The target is a putative nucleic acid-binding Zn-ribbon protein from Gellertiella hungarica, possibly just one domain of it: MKAQIASLADAVRAQTEKADQRGTRTYEELENIRVEQAQSRRDMAEVKARLDKAEPTLSEITRWKERFNGMQMMLMMQAAAVGGLMVYFWKWIAVKIGMN

The starting binder is a 71-residue minibinder: SKEIMAYLDSVQSTNDEAEGLLDGLMGVLAQFPEFPDVRELMAAAKKAKANVLISKKSVAKAKKTVVANDN

The two are predicted to dock like this:
């Protein structure tokens, strides 16, 4: 009885630790992607700023400005979504490993 | 997972669109290499593309991780 209970406790602990490791790795990869997307937002803002500066020189540049404005909007919407997903994902991990 | 995969698919689509947009812009700018402001813009576009390519690899890796966790 006592040995069987201890063995079950060890098995549950090992399974919980594996789930925690998988969740932690996924969270880290998502955070890395969030950082990369923030960098992409800064890069696109710089490209747009230089497009604005070059506009008097290039007659076609106005069409490209509109396309980059659309990309900026998409990146801003995605940033808002990732914030909510990361809070939800962290709560999901905490529930899964019993930390709630 | 469905939520995480949906997010990763969104990022993948965004990165693909950004790469195409930057490639198209760089193609136009290559026709006007003599202007200093165009050269600065080309440099900014090249930097942006390099970072997009890094993010594409990160997304592909994360998608594999999510699939492995679901299996």
């Amino acid at each position: 009885m006592k040995a069987q209970i201890a063995s079950l406790a060890d098995a549950v602990r090992a399974q919980t630790e594996k789930a925690d490791q998988r969740g932690t790795r996924t969270y880290e990869e998502l955070e890395n992607i969030r950082v990369e997307q923030a960098q992409s937002r800064r890069d696109m803002a710089e490209v747009k700023a230089r497009l604005d500066k070059a506009e008097p020189t290039l007659s076609e540049i106005t069409r490209w400005k509109e396309r980059f404005n659309g990309m900026q909007m998409m990146l801003m919407m995605q940033a808002a979504a990732v914030g909510g997903l990361m809070v939800y994902f962290w709560k999901w991990i905490a529930v899964k490993i019993g930390m709630n | 997972s469905k939520e995480i995969m949906a997010y990763l698919d969104s990022v993948q689509s965004t990165n693909d669109e950004a790469e195409g947009l930057l490639d198209g812009l760089m193609g136009v700018l290559a026709q006007f290499p003599e202007f200093p402001d165009v050269r600065e813009l080309m440099a900014a576009a090249k930097k942006a593309k390099a970072n997009v390519l890094i993010s594409k690899k990160s997304v592909a890796k994360a998608k594999k991780t999510v699939v492995a966790n679901d299996n």

The site is almost entirely helical. The binder's first helix lies along a largely hydrophobic stretch of the target that includes Trp64, Phe68, Met71 and Met74. A loop passes the target's Thr57 and Leu58, and the second helix follows a more polar stretch bearing Glu29, Glu36, Asp43 and Arg50.

All structures and outcomes here come from computation, not from an assay. Each variant is made from the best design so far, called the reference, and compared with it. Replacements are always in the binder.

## Positions 21 and 69

Would isoleucine in place of Leu21, together with tryptophan in place of Asn69, be expected to raise or lower binding?

Result: Neither; predicted binding is about unchanged, and the reference stays. In the first helix, isoleucine keeps leucine's contacts with the target's Trp64, Arg67 and Phe68. Near the end of the second, tryptophan still rests on the target's Arg22 but loses asparagine's hydrogen bond to Thr26.

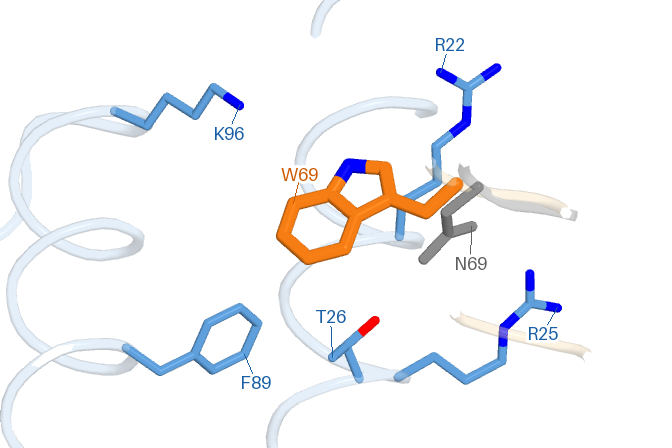
Tryptophan in place of Asn69 near the target's Arg22, Arg25 and Thr26, with the old side chain gray, the new one orange and target residues blue. The close-ups each come from a single predicted structure, whose polar contacts are dashed; only those that persist from model to model count as bonds in the text.

## Histidine at 29

Does histidine in place of Leu29 leave binding intact?

Result: Yes, predicted binding is essentially untouched, and the reference stands. This first-helix leucine only grazes the target's Leu58, and histidine finds no lasting partner, so there is probably little to lose.

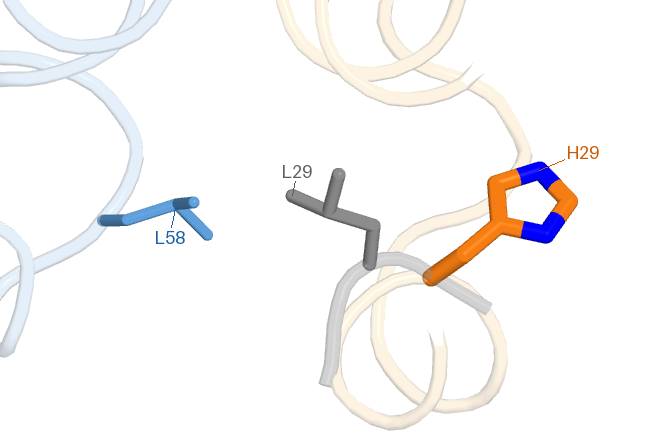
Histidine in place of Leu29, with the target's Leu58.

## Arginine at 48

Rank arginine in place of Ala48 against the reference: which should bind more strongly?

Result: The reference is predicted to bind more strongly and is kept. Alanine, in the second helix, sits against the target's Asp43. Arginine might seem a natural partner for that acid, but the variant cannot be placed reliably on the target. The position may lack room for a long side chain.

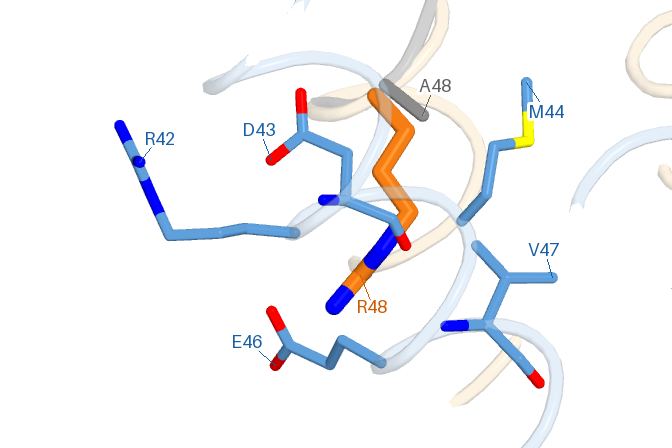
Arginine in place of Ala48, laid onto the reference's pose, near the target's Asp43, Met44 and Val47.

## Alanine at 37

Does alanine in place of Asp37 improve binding, or is it a liability?

Result: It improves predicted binding, and the variant becomes the reference. At the start of the second helix, aspartate touches the target's Ala54 and hydrogen-bonds to Thr57; alanine keeps only the Ala54 contact. Perhaps the bond does not repay the cost of drawing a charged group out of water. Alanine also suits a helix well.

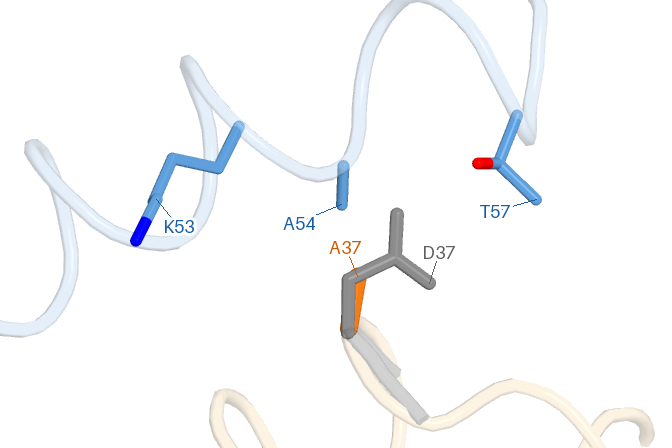
Alanine in place of Asp37, with the target's Lys53, Ala54 and Thr57.

## Positions 14 and 55

With methionine in place of Thr14 and lysine in place of Ser55, does the binder attach better than before?

Result: No, it is predicted to attach far less well, and both replacements are dropped. The binder's Thr14 nestles against the target's Met71, Met74 and Gln78, hydrogen-bonding to the last. Across in the second helix, Ser55 touches the target's Glu36 and bonds to Gln37. The variant has no dependable binding arrangement. Longer side chains may crowd these spots, but either replacement could be responsible.

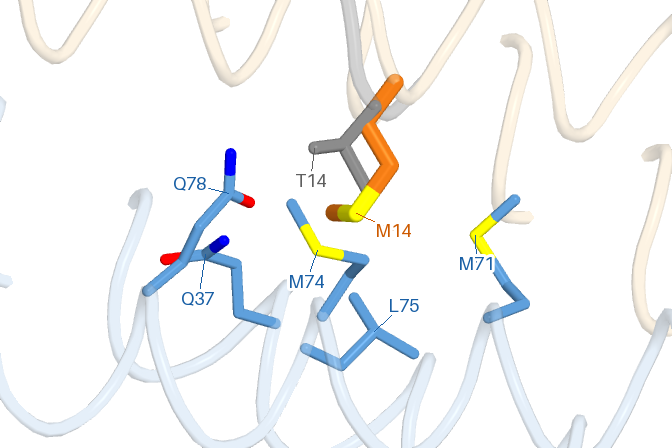
Methionine in place of Thr14, near the target's Met71, Met74, Leu75 and Gln78.

## Aspartate at 35

Say whether aspartate in place of Phe35 raises binding.

Result: It does in the prediction, giving a new reference. In the loop, phenylalanine simply leans on the target's Thr57, whereas aspartate keeps that contact and adds a hydrogen bond. Threonine's hydroxyl plausibly prefers a polar partner, and the loop may supply one more comfortably than position 37 does.

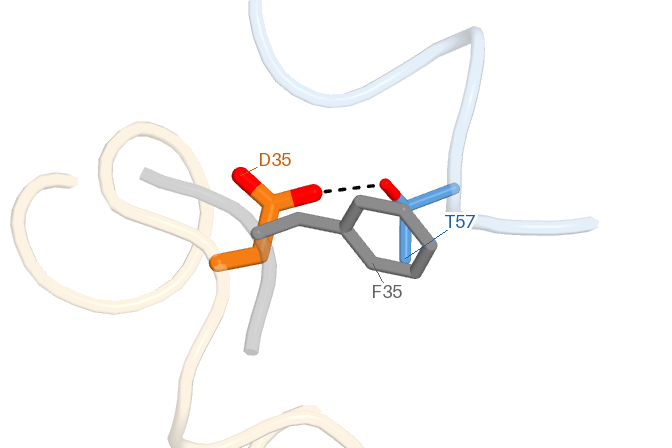
Aspartate in place of Phe35, with the target's Thr57.

## Arginine at 18

Would arginine in place of Ala18 be expected to raise or lower binding?

Result: Neither; it would likely leave binding about the same, so alanine stays. This first-helix alanine touches the target's Met71, while arginine reaches over to Ser40 and Met44 and hydrogen-bonds to Gln37. Meanwhile the binder's Tyr7 loses contacts, so gains and losses may cancel.

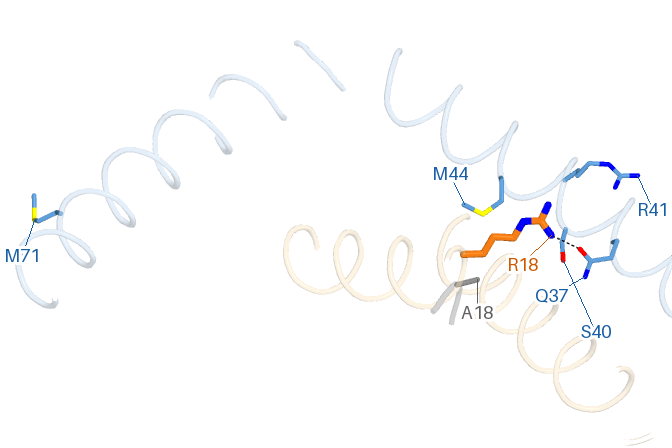
Arginine in place of Ala18, with the target's Gln37, Ser40, Met44 and Met71.

## Alanine at 24

Does alanine in place of Gly24 leave binding intact?

Result: Yes, and it improves predicted binding, so it is carried forward. Both residues only brush the target's Trp64, though the binder's Leu22 regains a contact with the target's Met44. Alanine favors helices more than glycine does, and may steady the first helix where it meets the target's aromatic rings.

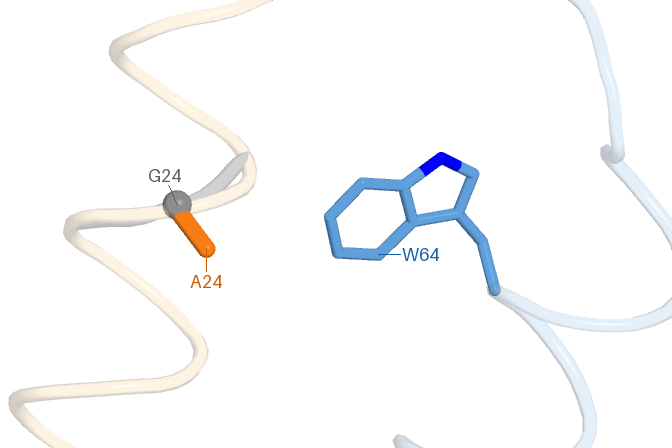
Alanine in place of Gly24, with the target's Trp64.

## Positions 4 and 7

Rank threonine in place of Ile4, combined with glycine in place of Tyr7, against the reference: which should bind more strongly?

Result: The variant appears stronger in the prediction and becomes the reference. Early in the first helix, isoleucine touches the target's Leu30 and Phe89, and tyrosine spreads over a patch including Leu30, Ile33, Val82 and Leu85. Their successors hardly reach the target. Farther along, the binder's Val11 picks up the target's Gln78, and Leu21 picks up Met71. Shedding bulk may let the helix settle better, although neither replacement can be credited alone.

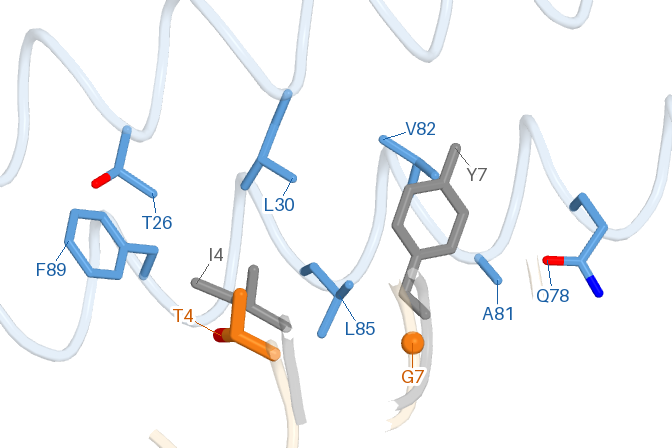
Threonine in place of Ile4 and glycine in place of Tyr7, near the target's Leu30, Gln78, Val82, Leu85 and Phe89.

## Isoleucine at 29

Does isoleucine in place of Leu29 improve binding, or is it a liability?

Result: Neither; it is predicted to be neutral and is not adopted. Leucine by now rests against the target's Leu58, and isoleucine, similarly sized and hydrophobic, does the same.

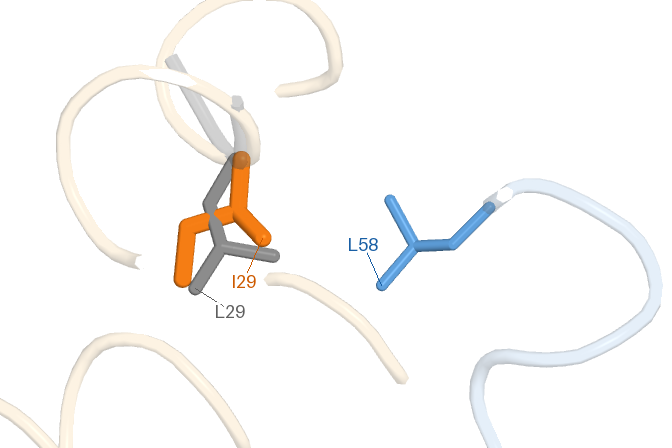
Isoleucine in place of Leu29, with the target's Leu58.

## Arginine at 62

With arginine in place of Ala62, does the binder attach better than before?

Result: No, modelled attachment is much weaker, and the reference holds. From the second helix, alanine skims the target's Glu29 and Ile33. Arginine presses on both, adds Asn32 and forms a salt bridge with Glu36, which does not explain the loss. Elsewhere, the binder's Val11, Ala24 and Asp35 lose contacts, hinting that the added bulk shifts the whole fit.

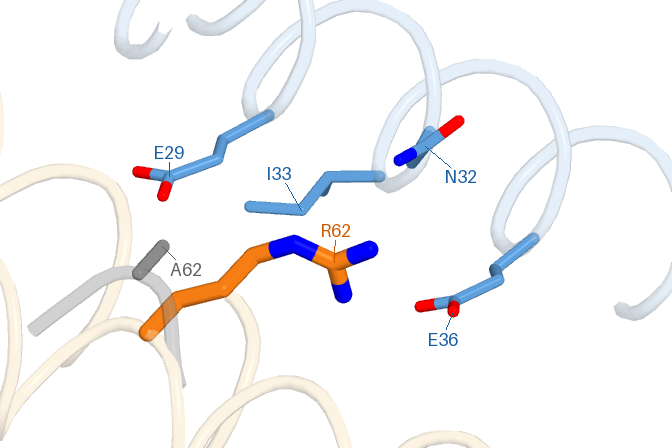
Arginine in place of Ala62, with the target's Glu29, Asn32, Ile33 and Glu36.

## Proline at 11

Say whether proline in place of Val11 raises binding.

Result: It doesn't; it lowers predicted binding sharply, and valine stays. Valine touches the target's Gln37 and Gln78, while proline keeps only Gln78, and the neighboring binder residue Ser10 loses its hydrogen bond there. Proline cannot donate a backbone hydrogen bond and probably distorts the first helix.

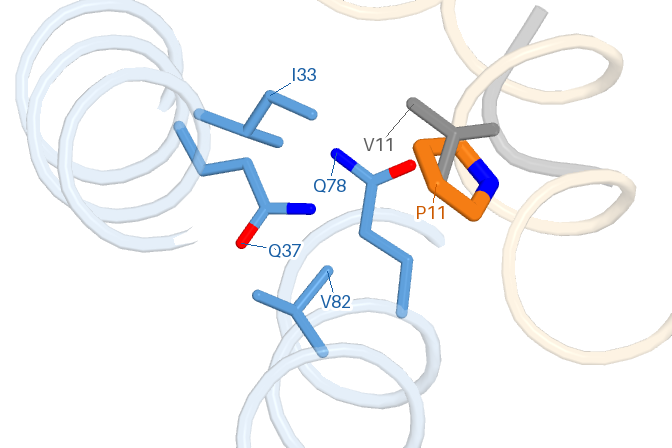
Proline in place of Val11, near the target's Gln37 and Gln78.

## Glutamate at 29

Would glutamate in place of Leu29 be expected to raise or lower binding?

Result: Lower it, most likely, so leucine remains. Glutamate gives up the contact with the target's Leu58. Histidine also lacks that contact yet is tolerated, albeit in an earlier design, so the trouble may be a negative charge beside a hydrophobic surface.

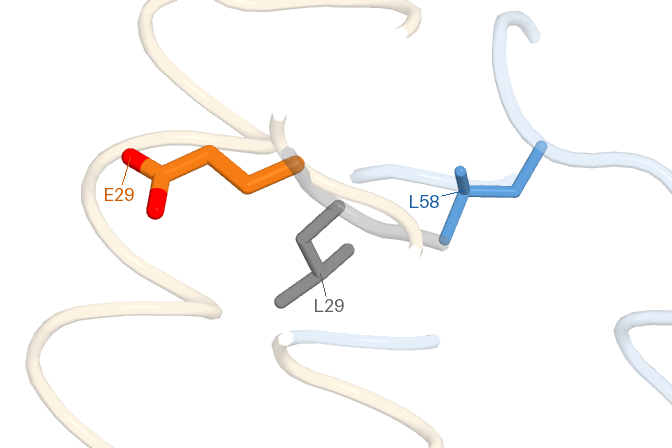
Glutamate in place of Leu29, with the target's Leu58.

## Alanine at 21

Does alanine in place of Leu21 leave binding intact?

Result: No, it severely impairs predicted binding and is set aside. Leucine fits among the target's Trp64, Arg67, Phe68 and Met71. Alanine no longer reaches Trp64, and the binder's Ala18 and Leu22 lose contacts too. Given that the earlier variant with isoleucine holds up, this hollow seems to need a sizable hydrophobic side chain.

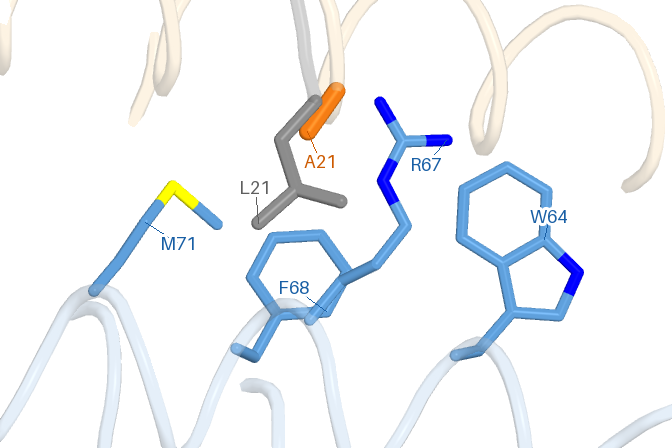
Alanine in place of Leu21, with the target's Trp64, Arg67, Phe68 and Met71.

## Positions 21 and 58

Rank tyrosine in place of Leu21, combined with glutamate in place of Ser58, against the reference: which should bind more strongly?

Result: The reference, by a wide predicted margin, and it is retained. The variant yields no trustworthy complex. Tyrosine may overfill the hollow beside the target's Trp64 and Phe68. In the second helix, serine hydrogen-bonds to the target's Glu36, which glutamate could repel. Either or both may be at fault.

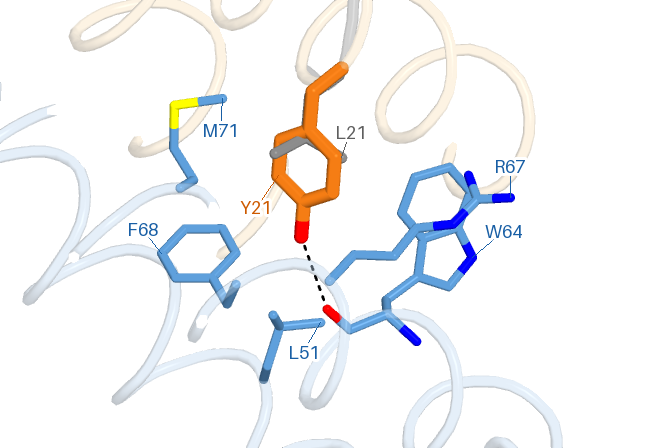
Tyrosine in place of Leu21, near the target's Trp64, Arg67, Phe68 and Met71.

## Tyrosine at 25

Does tyrosine in place of Leu25 improve binding, or is it a liability?

Result: It's a serious predicted liability, and leucine is kept. One helical turn beyond Leu21, this leucine lies against the target's Trp64 and Phe68. With tyrosine, the binder's placement becomes uncertain, suggesting that a rigid ring with a polar tip does not fit there.

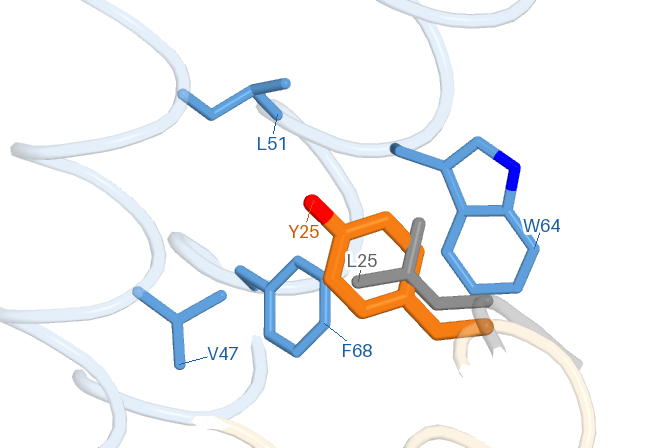
Tyrosine in place of Leu25, with the target's Val47, Leu51, Trp64 and Phe68.

## The final design

The best design carries Thr4, Gly7, Ala24, Asp35 and Ala37. It has a confidently modelled interface and is predicted to bind far better than the start.

Its sequence is: SKETMAGLDSVQSTNDEAEGLLDALMGVLAQFPEDPAVRELMAAAKKAKANVLISKKSVAKAKKTVVANDN

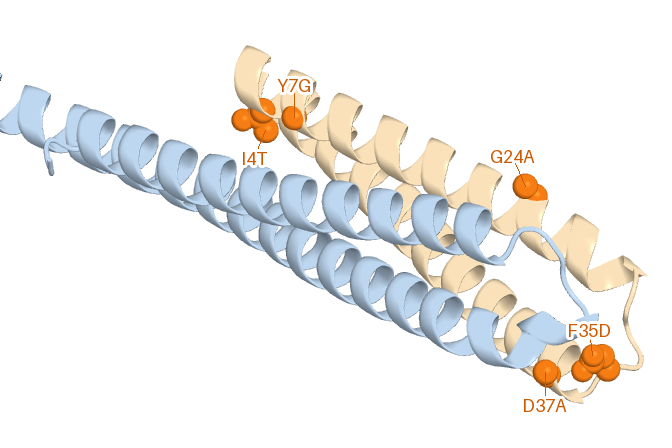
The final complex, with the target pale blue, the binder pale orange and side chains that differ from the start as orange spheres.

The predictions favor a core of leucine-sized hydrophobic side chains at binder positions 21 and 25, against the target's Trp64 and Phe68. Leu22 and Leu41 extend that packing, though neither is varied here. Around the core, they favor alanine at 24 and 37, aspartate at 35 to bond with the target's Thr57, and the smaller pairing of Thr4 and Gly7. The binder's Ser55, Ser58 and Asn51 supply hydrogen bonds to the target's Gln37, Glu36 and Asp43, respectively.

Binder positions 18 and 29 allow some variety, though not glutamate at 29. The predictions argue against arginine at 48 or 62, proline at 11, alanine at 21 and tyrosine at 25, and against the tested pairs that enlarge 14 with 55 or 21 with 58. Overall, they favor compact side chains and steady helices over extra contacts won with bulk.